# Swaps in a minibinder against a ribbon-helix-helix protein

The target was a ribbon-helix-helix domain-containing protein from Azospirillum agricola.

Target sequence: MIHLENSAARNAPSSPASPAPADAADLISWPLVVARTIPLDGRHVRLRLETAVWDGLEAIAAEEGRGVRDLCGELDAARPANTPLTSAIRNHVLAHFRNAAQR

Starting binder sequence: EEEEEEEEEEGSIEEAIIRLKRQIIRDSAQVKQTIKDYLESIKNPSPAFRTYAKAVLQIVLNFIRKILKLIILIIQFILNQ

The two are predicted to dock like this:
């Protein structure tokens, strides 16, 4: 059954079920980079990140029972002053799944 | 409001070259560390390794894509002279 409340934002994909081609293509994903507009603290930020980074960020947010916007806001507030938000997001996703891969 | 790396920003070819060059320089440190961490992780693959490997691959491919785009922009600039 479809509830449609999963993600009301047009910015996010309506579902992760949008199929990519074969497994090899999944590793390279088309498109490689996706731009999304994320509302943060009353402003809008347009972020260009790799598809797998967006997918990883969504997975982390889902594991924590929160929205991607909230997770991005937390990372924005915590990032070092000289670190772009995109770099902070990549680092977070890489660290999360690197740690998960070592468990 | 813009904090992300942009490649579609308006401007001359010269401005696009300068902006992309700066992005590549900044990204180089993150890519180097990403590759180093990945090579250490390959020793003990696990069920979650696939997700990690996909992110690493795409980050490296996006870096290579930026380098190729820079080369193309430089060629276009030369041909437009």
């Amino acid at each position: 059954m479809i509830h449609l409340e999963n993600s009301a934002a047009r910015n996010a994909p309506s579902s992760p079920a949008s199929p990519a081609p074969a497994d090899a293509a999944d590793l390279i994903s088309w498109p490689l980079v996706v731009a999304r507009t994320i509302p943060l603290d009353g402003r809008h930020v347009r972020l260009r990140l790799e598809t797998a980074v967006w997918d990883g960020l969504e997975a982390i947010a889902a594991e924590e029972g929160r929205g991607v916007r909230d997770l991005c806001g937390e990372l924005d507030a915590a990032r070092p002053a000289n670190t772009p938000l995109t770099s902070a997001i990549r680092n977070h996703v890489l660290a999360h799944f690197r740690n998960a891969a070592q468990r | 409001e813009e904090e992300e790396e942009e490649e579609e920003e308006e401007g001359s070819i010269e401005e696009a070259i300068i902006r992309l060059k700066r992005q590549i320089i900044r990204d180089s440190a993150q890519v180097k560390q990403t590759i180093k961490d990945y090579l250490e992780s390959i020793k003990n693959p696990s069920p979650a390794f696939r997700t990690y490997a996909k992110a690493v691959l795409q980050i490296v491919l996006n870096f290579i894509r930026k380098i190729l785009k820079l080369i193309i922009l430089i060629i276009q600039f030369i041909l437009n002279q």

Every structure and effect reported here was computed rather than measured, and rests on a model's assessment of the predicted interface.

## Glu5→Ser, Glu6→Ala, Arg50→His and Tyr52→Asp

The binder swaps Glu5→Ser, Glu6→Ala, Arg50→His and Tyr52→Asp were predicted to weaken binding greatly relative to the starting design. Tyr52, in the binder's second helix, had packed against target Leu94, Phe97 and Arg98. The two glutamates had only grazed target Arg48, and Arg50 had no steady partner. The candidate could not be placed reliably on the target. A short, charged aspartate plausibly suited the largely nonpolar patch poorly, although that swap was not tested alone.

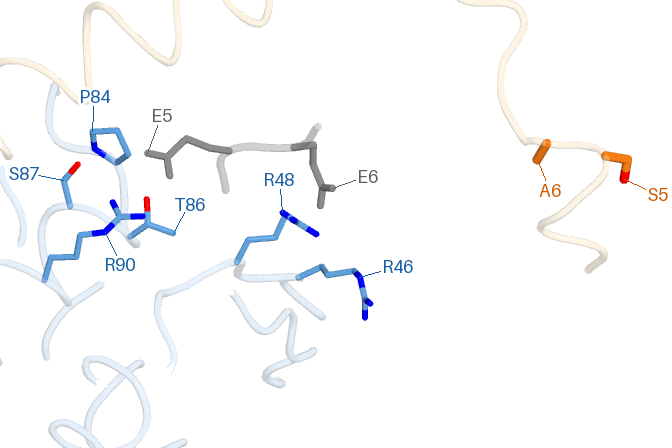
Glu5→Ser and Glu6→Ala are laid onto the earlier pose, with old side chains gray, new ones orange, and target residues including Arg46, Arg48 and Arg90 blue. Only one of the repeated predictions is pictured each time, with dashes for its possible hydrogen bonds; the text goes by what most predictions agree on, which may be fewer bonds.

## Glu3→Asn, Glu4→Lys, Glu8→Asp and Tyr52→Phe

Weaker binding was predicted for Glu3→Asn, Glu4→Lys, Glu8→Asp and Tyr52→Phe. Phenylalanine kept the tyrosine's packing on target Leu94, Phe97 and Arg98. Near the binder's N-terminus, positions 3 and 8 lost faint contacts, and Lys4 brought a positive charge close to target Arg43. Repulsion was a possible cause, but a role for the missing tyrosine hydroxyl could not be excluded.

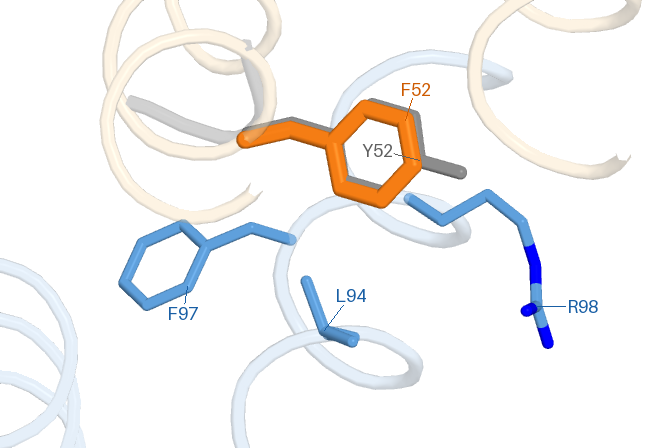
Tyr52→Phe is shown with target Leu94, Phe97 and Arg98.

## Tyr52→Trp, Lys54→Gln, Ala55→Tyr and Ile59→Lys

Together, Tyr52→Trp, Lys54→Gln, Ala55→Tyr and Ile59→Lys were predicted to weaken binding sharply, and no dependable pose emerged. All lay on the contact face of the second helix. Ile59 had rested on target Glu50, Val53, Arg90 and Leu94, while Ala55 had brushed target Ala52 and Leu94. Larger rings and a new charge may have crowded this partly hydrophobic surface.

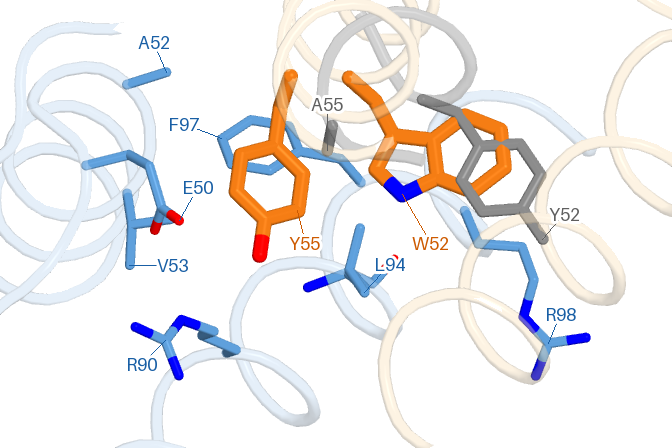
Tyr52→Trp and Ala55→Tyr appear with target residues including Ala52, Leu94 and Phe97.

## Ser41→Tyr, Thr51→Met, Lys54→Tyr and Gln58→Ala

The candidate with Ser41→Tyr, Thr51→Met, Lys54→Tyr and Gln58→Ala was predicted to bind far more weakly. Binder Gln58 had hydrogen-bonded to the backbone of target Thr51 and Ala52, which an alanine side chain cannot do. Binder Thr51 had packed on target Phe97, and Lys54 on target Leu27 and Ala52. Without a trustworthy pose, the new contacts could not be judged.

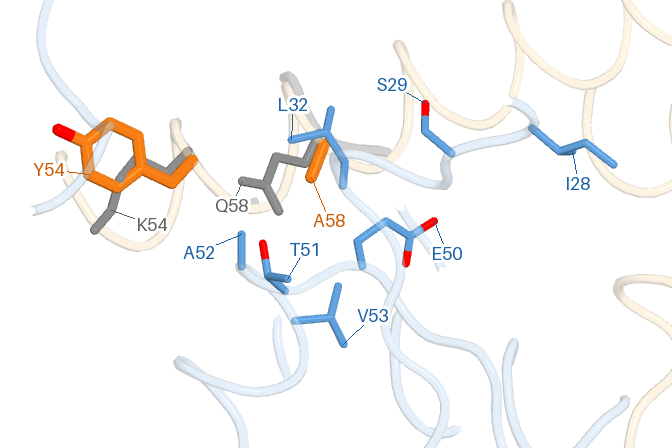
Gln58→Ala and Lys54→Tyr are drawn with target residues including Leu32, Glu50, Thr51 and Ala52.

## Glu2→Thr and Arg26→Asn

Glu2→Thr with Arg26→Asn left predicted binding about the same. Position 2 traded a glancing contact with target Arg46 for one with His44, and position 26, in the first helix, lost its light touch on target Pro84. Both were peripheral in this pose, which fitted the result. The starting design remained the running best.

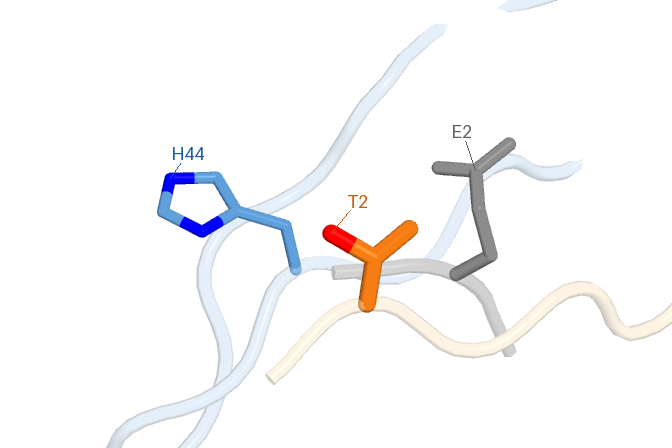
Glu2→Thr is shown beside target His44, with the old binder laid onto the new pose.

## Glu2→Leu and Glu5→Asp

Predicted binding hardly moved with Glu2→Leu and Glu5→Asp. The glutamates had only skimmed target Arg46 and Arg48, respectively, and neither replacement found a steady partner. There was apparently little to lose at these positions, and the swaps were not kept.

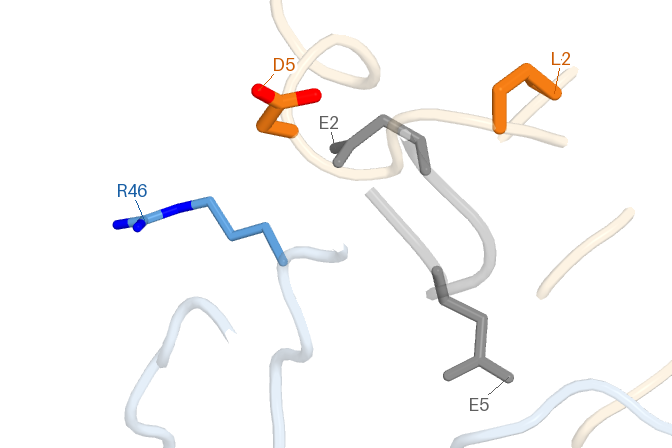
Glu5→Asp and Glu2→Leu appear with target Arg46, with the old binder laid onto the new pose.

## Gln58→Arg and Leu61→Asn

Gln58→Arg and Leu61→Asn were predicted to weaken binding severely, leaving no reliable pose. These second-helix residues had both packed on target Leu32, with Leu61 also reaching target Ile28. Arginine may have failed to reproduce glutamine's hydrogen bonds to the target backbone, while polar asparagine would offer less than leucine to hydrophobic neighbors.

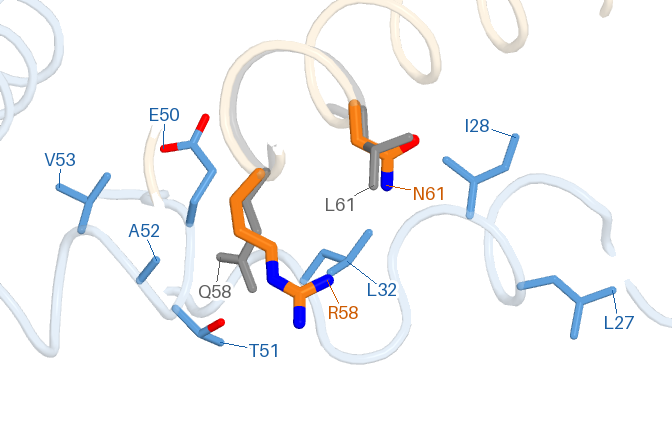
Gln58→Arg and Leu61→Asn are shown with target residues including Ile28, Leu32, Thr51 and Ala52.

## Asp37→Trp and Gln58→Met

Pairing Asp37→Trp with Gln58→Met was predicted to weaken binding. Trp37, in the first helix, still packed on target Arg98 but lacked aspartate's salt bridge. Met58 lay against target Leu32, Glu50, Thr51 and Ala52 without glutamine's hydrogen bonds. Each swap kept packing and removed a polar interaction, suggesting that filling the space was not enough at one or both sites.

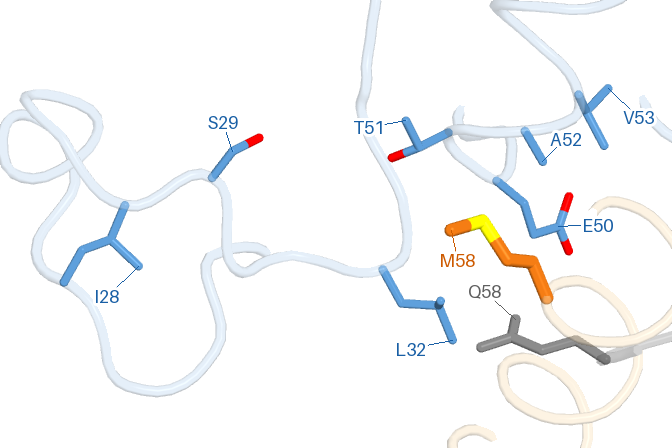
Gln58→Met is drawn with target residues including Leu32, Glu50, Thr51 and Ala52.

## Glu40→Ser and Ala55→Val

Glu40→Ser and Ala55→Val were predicted to strengthen binding greatly, and this candidate became the running best. Where alanine had scarcely reached the target, Val55 packed on its Ala52, Val93 and Leu94. Ser40, at the end of the first helix, replaced a faint contact with target Arg98 by a hydrogen bond. A modestly larger hydrophobic group probably filled spare room, though either swap could have supplied the gain. It came despite lost packing of binder Ser46 on target Ala101 and binder Tyr52 on target Leu94.

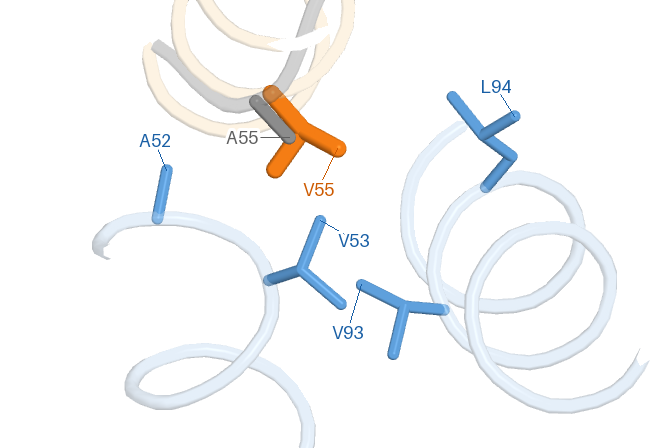
Ala55→Val is shown with target Ala52, Val53, Val93 and Leu94.

## Thr51→Ile and Gln76→Tyr

Adding Thr51→Ile and Gln76→Tyr made no appreciable difference to predicted binding, and neither was carried forward. Isoleucine packed on target Phe97 just as the similarly branched threonine had, and position 76 stayed out of steady contact. Binder Tyr52 regained target Leu94 without evident benefit.

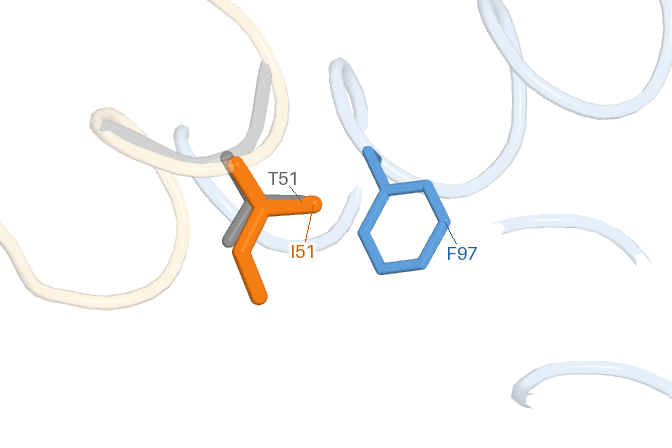
Thr51→Ile appears beside target Phe97.

## Glu8→Lys and Ile59→Phe

A large loss of binding was predicted for Glu8→Lys with Ile59→Phe. Position 8 had no steady partner before or after. Ile59 had packed on target Glu50, Val53, Arg90 and Leu94, but phenylalanine kept only Arg90, and binder Gln30 lost its contacts with target Ser87 and Arg90. The ring probably fitted the isoleucine site badly and disturbed the neighboring helix's contacts.

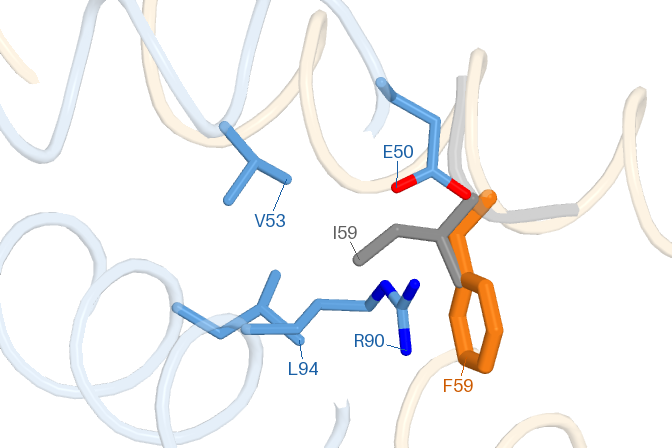
Ile59→Phe is drawn with target Glu50, Val53, Arg90 and Leu94.

## Phe49→Tyr and Val56→Ala

Phe49→Tyr and Val56→Ala, both in the second helix, were predicted to strengthen binding and joined the running best. Position 49 still packed on target Ala101, and position 56 still only grazed target Leu94. Binder Tyr52 recovered its packing on that leucine, while binder Ser41 lost a hydrogen bond to target Arg98. These small, opposing changes did not clearly explain the gain.

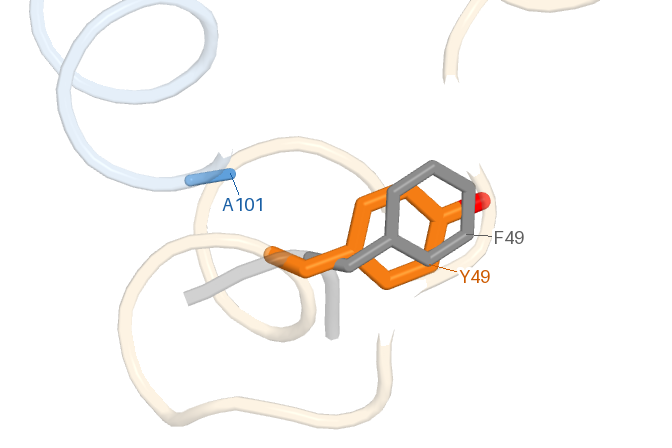
Phe49→Tyr is shown beside target Ala101.

## Asn44→Leu and Gln58→His

With Asn44→Leu and Gln58→His, binding was predicted to weaken greatly. Loop position 44 kept its marginal contact with target Ala101. His58 retained packing on target Glu50 and Ala52 and the hydrogen bond to the Ala52 backbone, but lost target Leu32 and the hydrogen bonding to target Thr51. As in earlier candidates, glutamine's reach and amide seemed hard to replace, although position 58 was never changed alone.

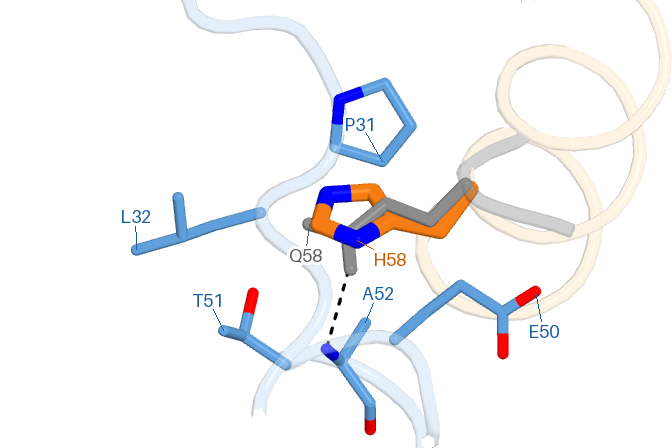
Gln58→His appears with target Pro31, Leu32, Glu50, Thr51 and Ala52.

## Glu7→Asn, Ala16→Gln, Asp27→Asn and Ser41→Thr

Stronger binding was predicted for Glu7→Asn, Ala16→Gln, Asp27→Asn and Ser41→Thr, and all four passed into the running best. Thr41, in the loop between the helices, hydrogen-bonded to target Arg98 where serine had lacked a steady contact. Asn27 began to brush target Ser87 and Arg90, Asn7 still skimmed target Arg48, and Gln16 had no steady partner. Binder Glu4 also gained packing on target Arg46 and a salt bridge with target Arg48, while binder Glu5 settled on target Pro84. No single swap could be credited.

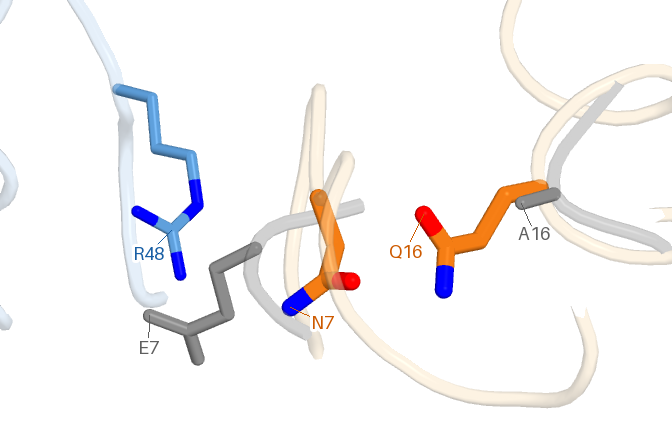
Glu7→Asn and Ala16→Gln are shown with target Arg48, with the old binder laid onto the new pose.

## Lys43→Arg, Thr51→Phe, Leu61→Tyr and Asn62→Asp

The combination of Lys43→Arg, Thr51→Phe, Leu61→Tyr and Asn62→Asp was predicted to weaken binding. Asn62 had hydrogen-bonded to target Glu50, whereas aspartate put a negative charge beside that acid, a likely penalty. Phe51 reached target Asp55 and Gly56 as well as Phe97, Tyr61 made only light contacts, and Arg43 of the binder made no steady ones. The pose also shifted, and binder Glu3 lost its backbone pairing with target His44 and Arg46.

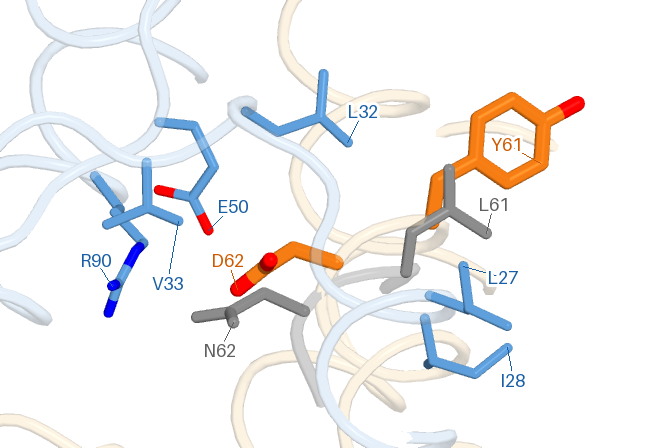
Asn62→Asp and Leu61→Tyr are drawn with target residues including Ile28, Leu32 and Glu50.

## Lys43→Asn and Lys54→Leu

Lys43→Asn and Lys54→Leu were predicted to weaken binding sharply. Loop position 43 had no steady partner in either form. Lys54 had spanned target Leu27 and Ala52, but leucine held only Leu27, and binder Thr41 went from hydrogen bonding with target Arg98 to packing on it. A branched, nonpolar side chain may have suited position 54 poorly, though the contacts did not fully account for so large an effect.

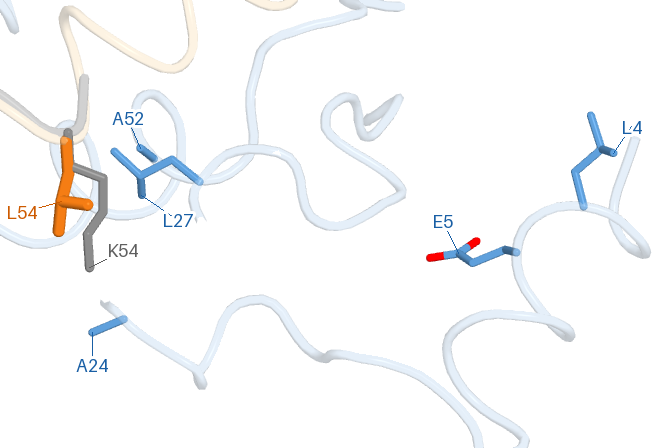
Lys54→Leu is shown with target residues including Ala24, Leu27 and Ala52.

## Glu3→Val, Glu6→Asp, Gln30→Leu and Lys54→Asn

Glu3→Val, Glu6→Asp, Gln30→Leu and Lys54→Asn left predicted binding essentially unchanged and were not kept. Positions 3 and 6 lost salt bridges to target Arg43 and Arg90, along with their hydrogen bonds. Binder Glu2 may have compensated by taking over the bridge to target Arg43 and backbone pairing with target Arg46. Leu30 packed on target Ser87 and Arg90 without glutamine's hydrogen bonds. Asn54 merely brushed target Ala52, so lysine itself was apparently not essential there.

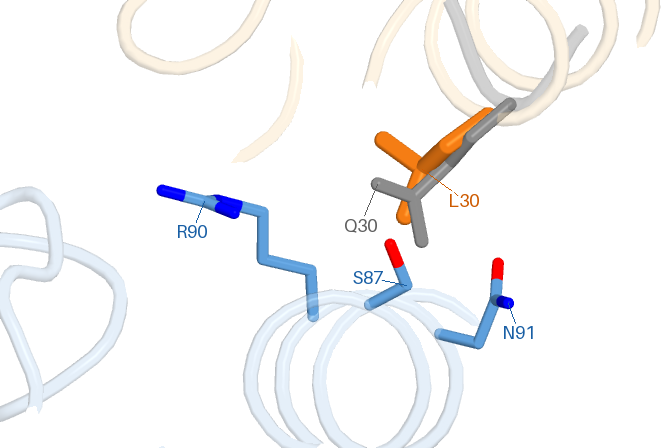
Gln30→Leu appears with target Ser87, Arg90 and Asn91.

## Glu2→Tyr and Arg26→Tyr

Little change in binding was predicted for Glu2→Tyr with Arg26→Tyr, and the running best stood. Packing between position 2 and target His44 faded to a light touch. Tyr26 gave up arginine's hydrogen bond to the backbone of target Asn82 and its packing on target Pro84, suggesting that these contacts were dispensable.

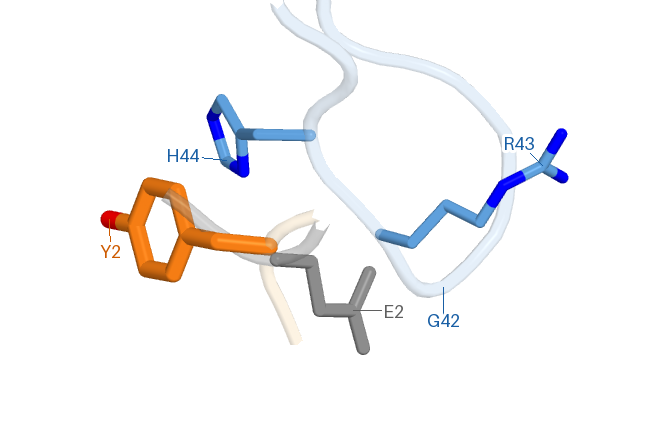
Glu2→Tyr is drawn with target Gly42, Arg43 and His44.

## Asn7→Met, Arg26→Ile, Tyr38→Glu and Arg65→Thr

Asn7→Met, Arg26→Ile, Tyr38→Glu and Arg65→Thr were predicted to weaken binding greatly. Ile26 kept target Pro84 but lost the bond to target Asn82, while Met7 and Thr65 made only faint contacts. Binder Glu5 and Glu6 lost hydrogen bonds to target Arg46 and Thr86. Similar losses had been tolerated before, so the contacts left the outcome unexplained. Tyr38 had no steady target partner, but might have supported the binder's own fold.

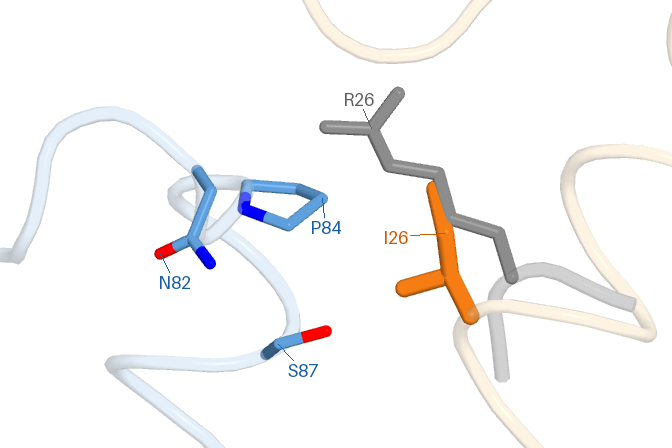
Arg26→Ile is shown with target Asn82, Pro84 and Ser87.

## The swaps carried forward

The overall best design combined Glu7→Asn, Ala16→Gln, Asp27→Asn, Glu40→Ser, Ser41→Thr, Phe49→Tyr, Ala55→Val and Val56→Ala. It was predicted to bind far more strongly than the starting design, with a confidently modelled interface.

Final binder sequence: EEEEEENEEEGSIEEQIIRLKRQIIRNSAQVKQTIKDYLSTIKNPSPAYRTYAKVALQIVLNFIRKILKLIILIIQFILNQ

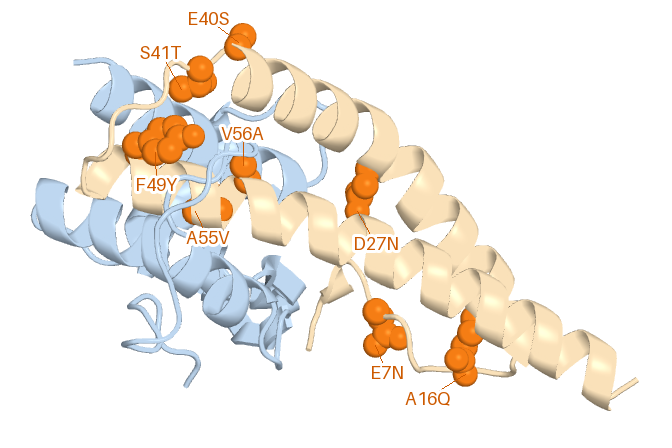
The whole final complex is shown with the target pale blue, the binder pale orange, and side chains that differ from the start as orange spheres.

## What the target wants from a binder

The predictions favored a closely fitted second helix in the binder, with Tyr52 against target Leu94, Phe97 and Arg98, and compact hydrophobic Val55 and Ile59 around target Leu94. Beside them, neutral amides were preferred: Gln58 for the backbone of target Thr51 and Ala52, and Asn62 for target Glu50. In the best design, binder Asp37, Ser40 and Thr41 met target Arg98 with an acid and small hydroxyl groups. The binder's acidic N-terminal strand paired with the target's arginine-rich strand, although its exact contacts could vary.

The predictions disfavored candidates that replaced binder Gln58, put large rings at 55 or 59, placed a charge at 52 or 59, or used leucine at 54. They also went against like charges near target Glu50 or Arg43. Binder positions 2, 26, 30 and 51 tolerated some substitution. Because every candidate carried several swaps, these preferences for individual positions remained inferences.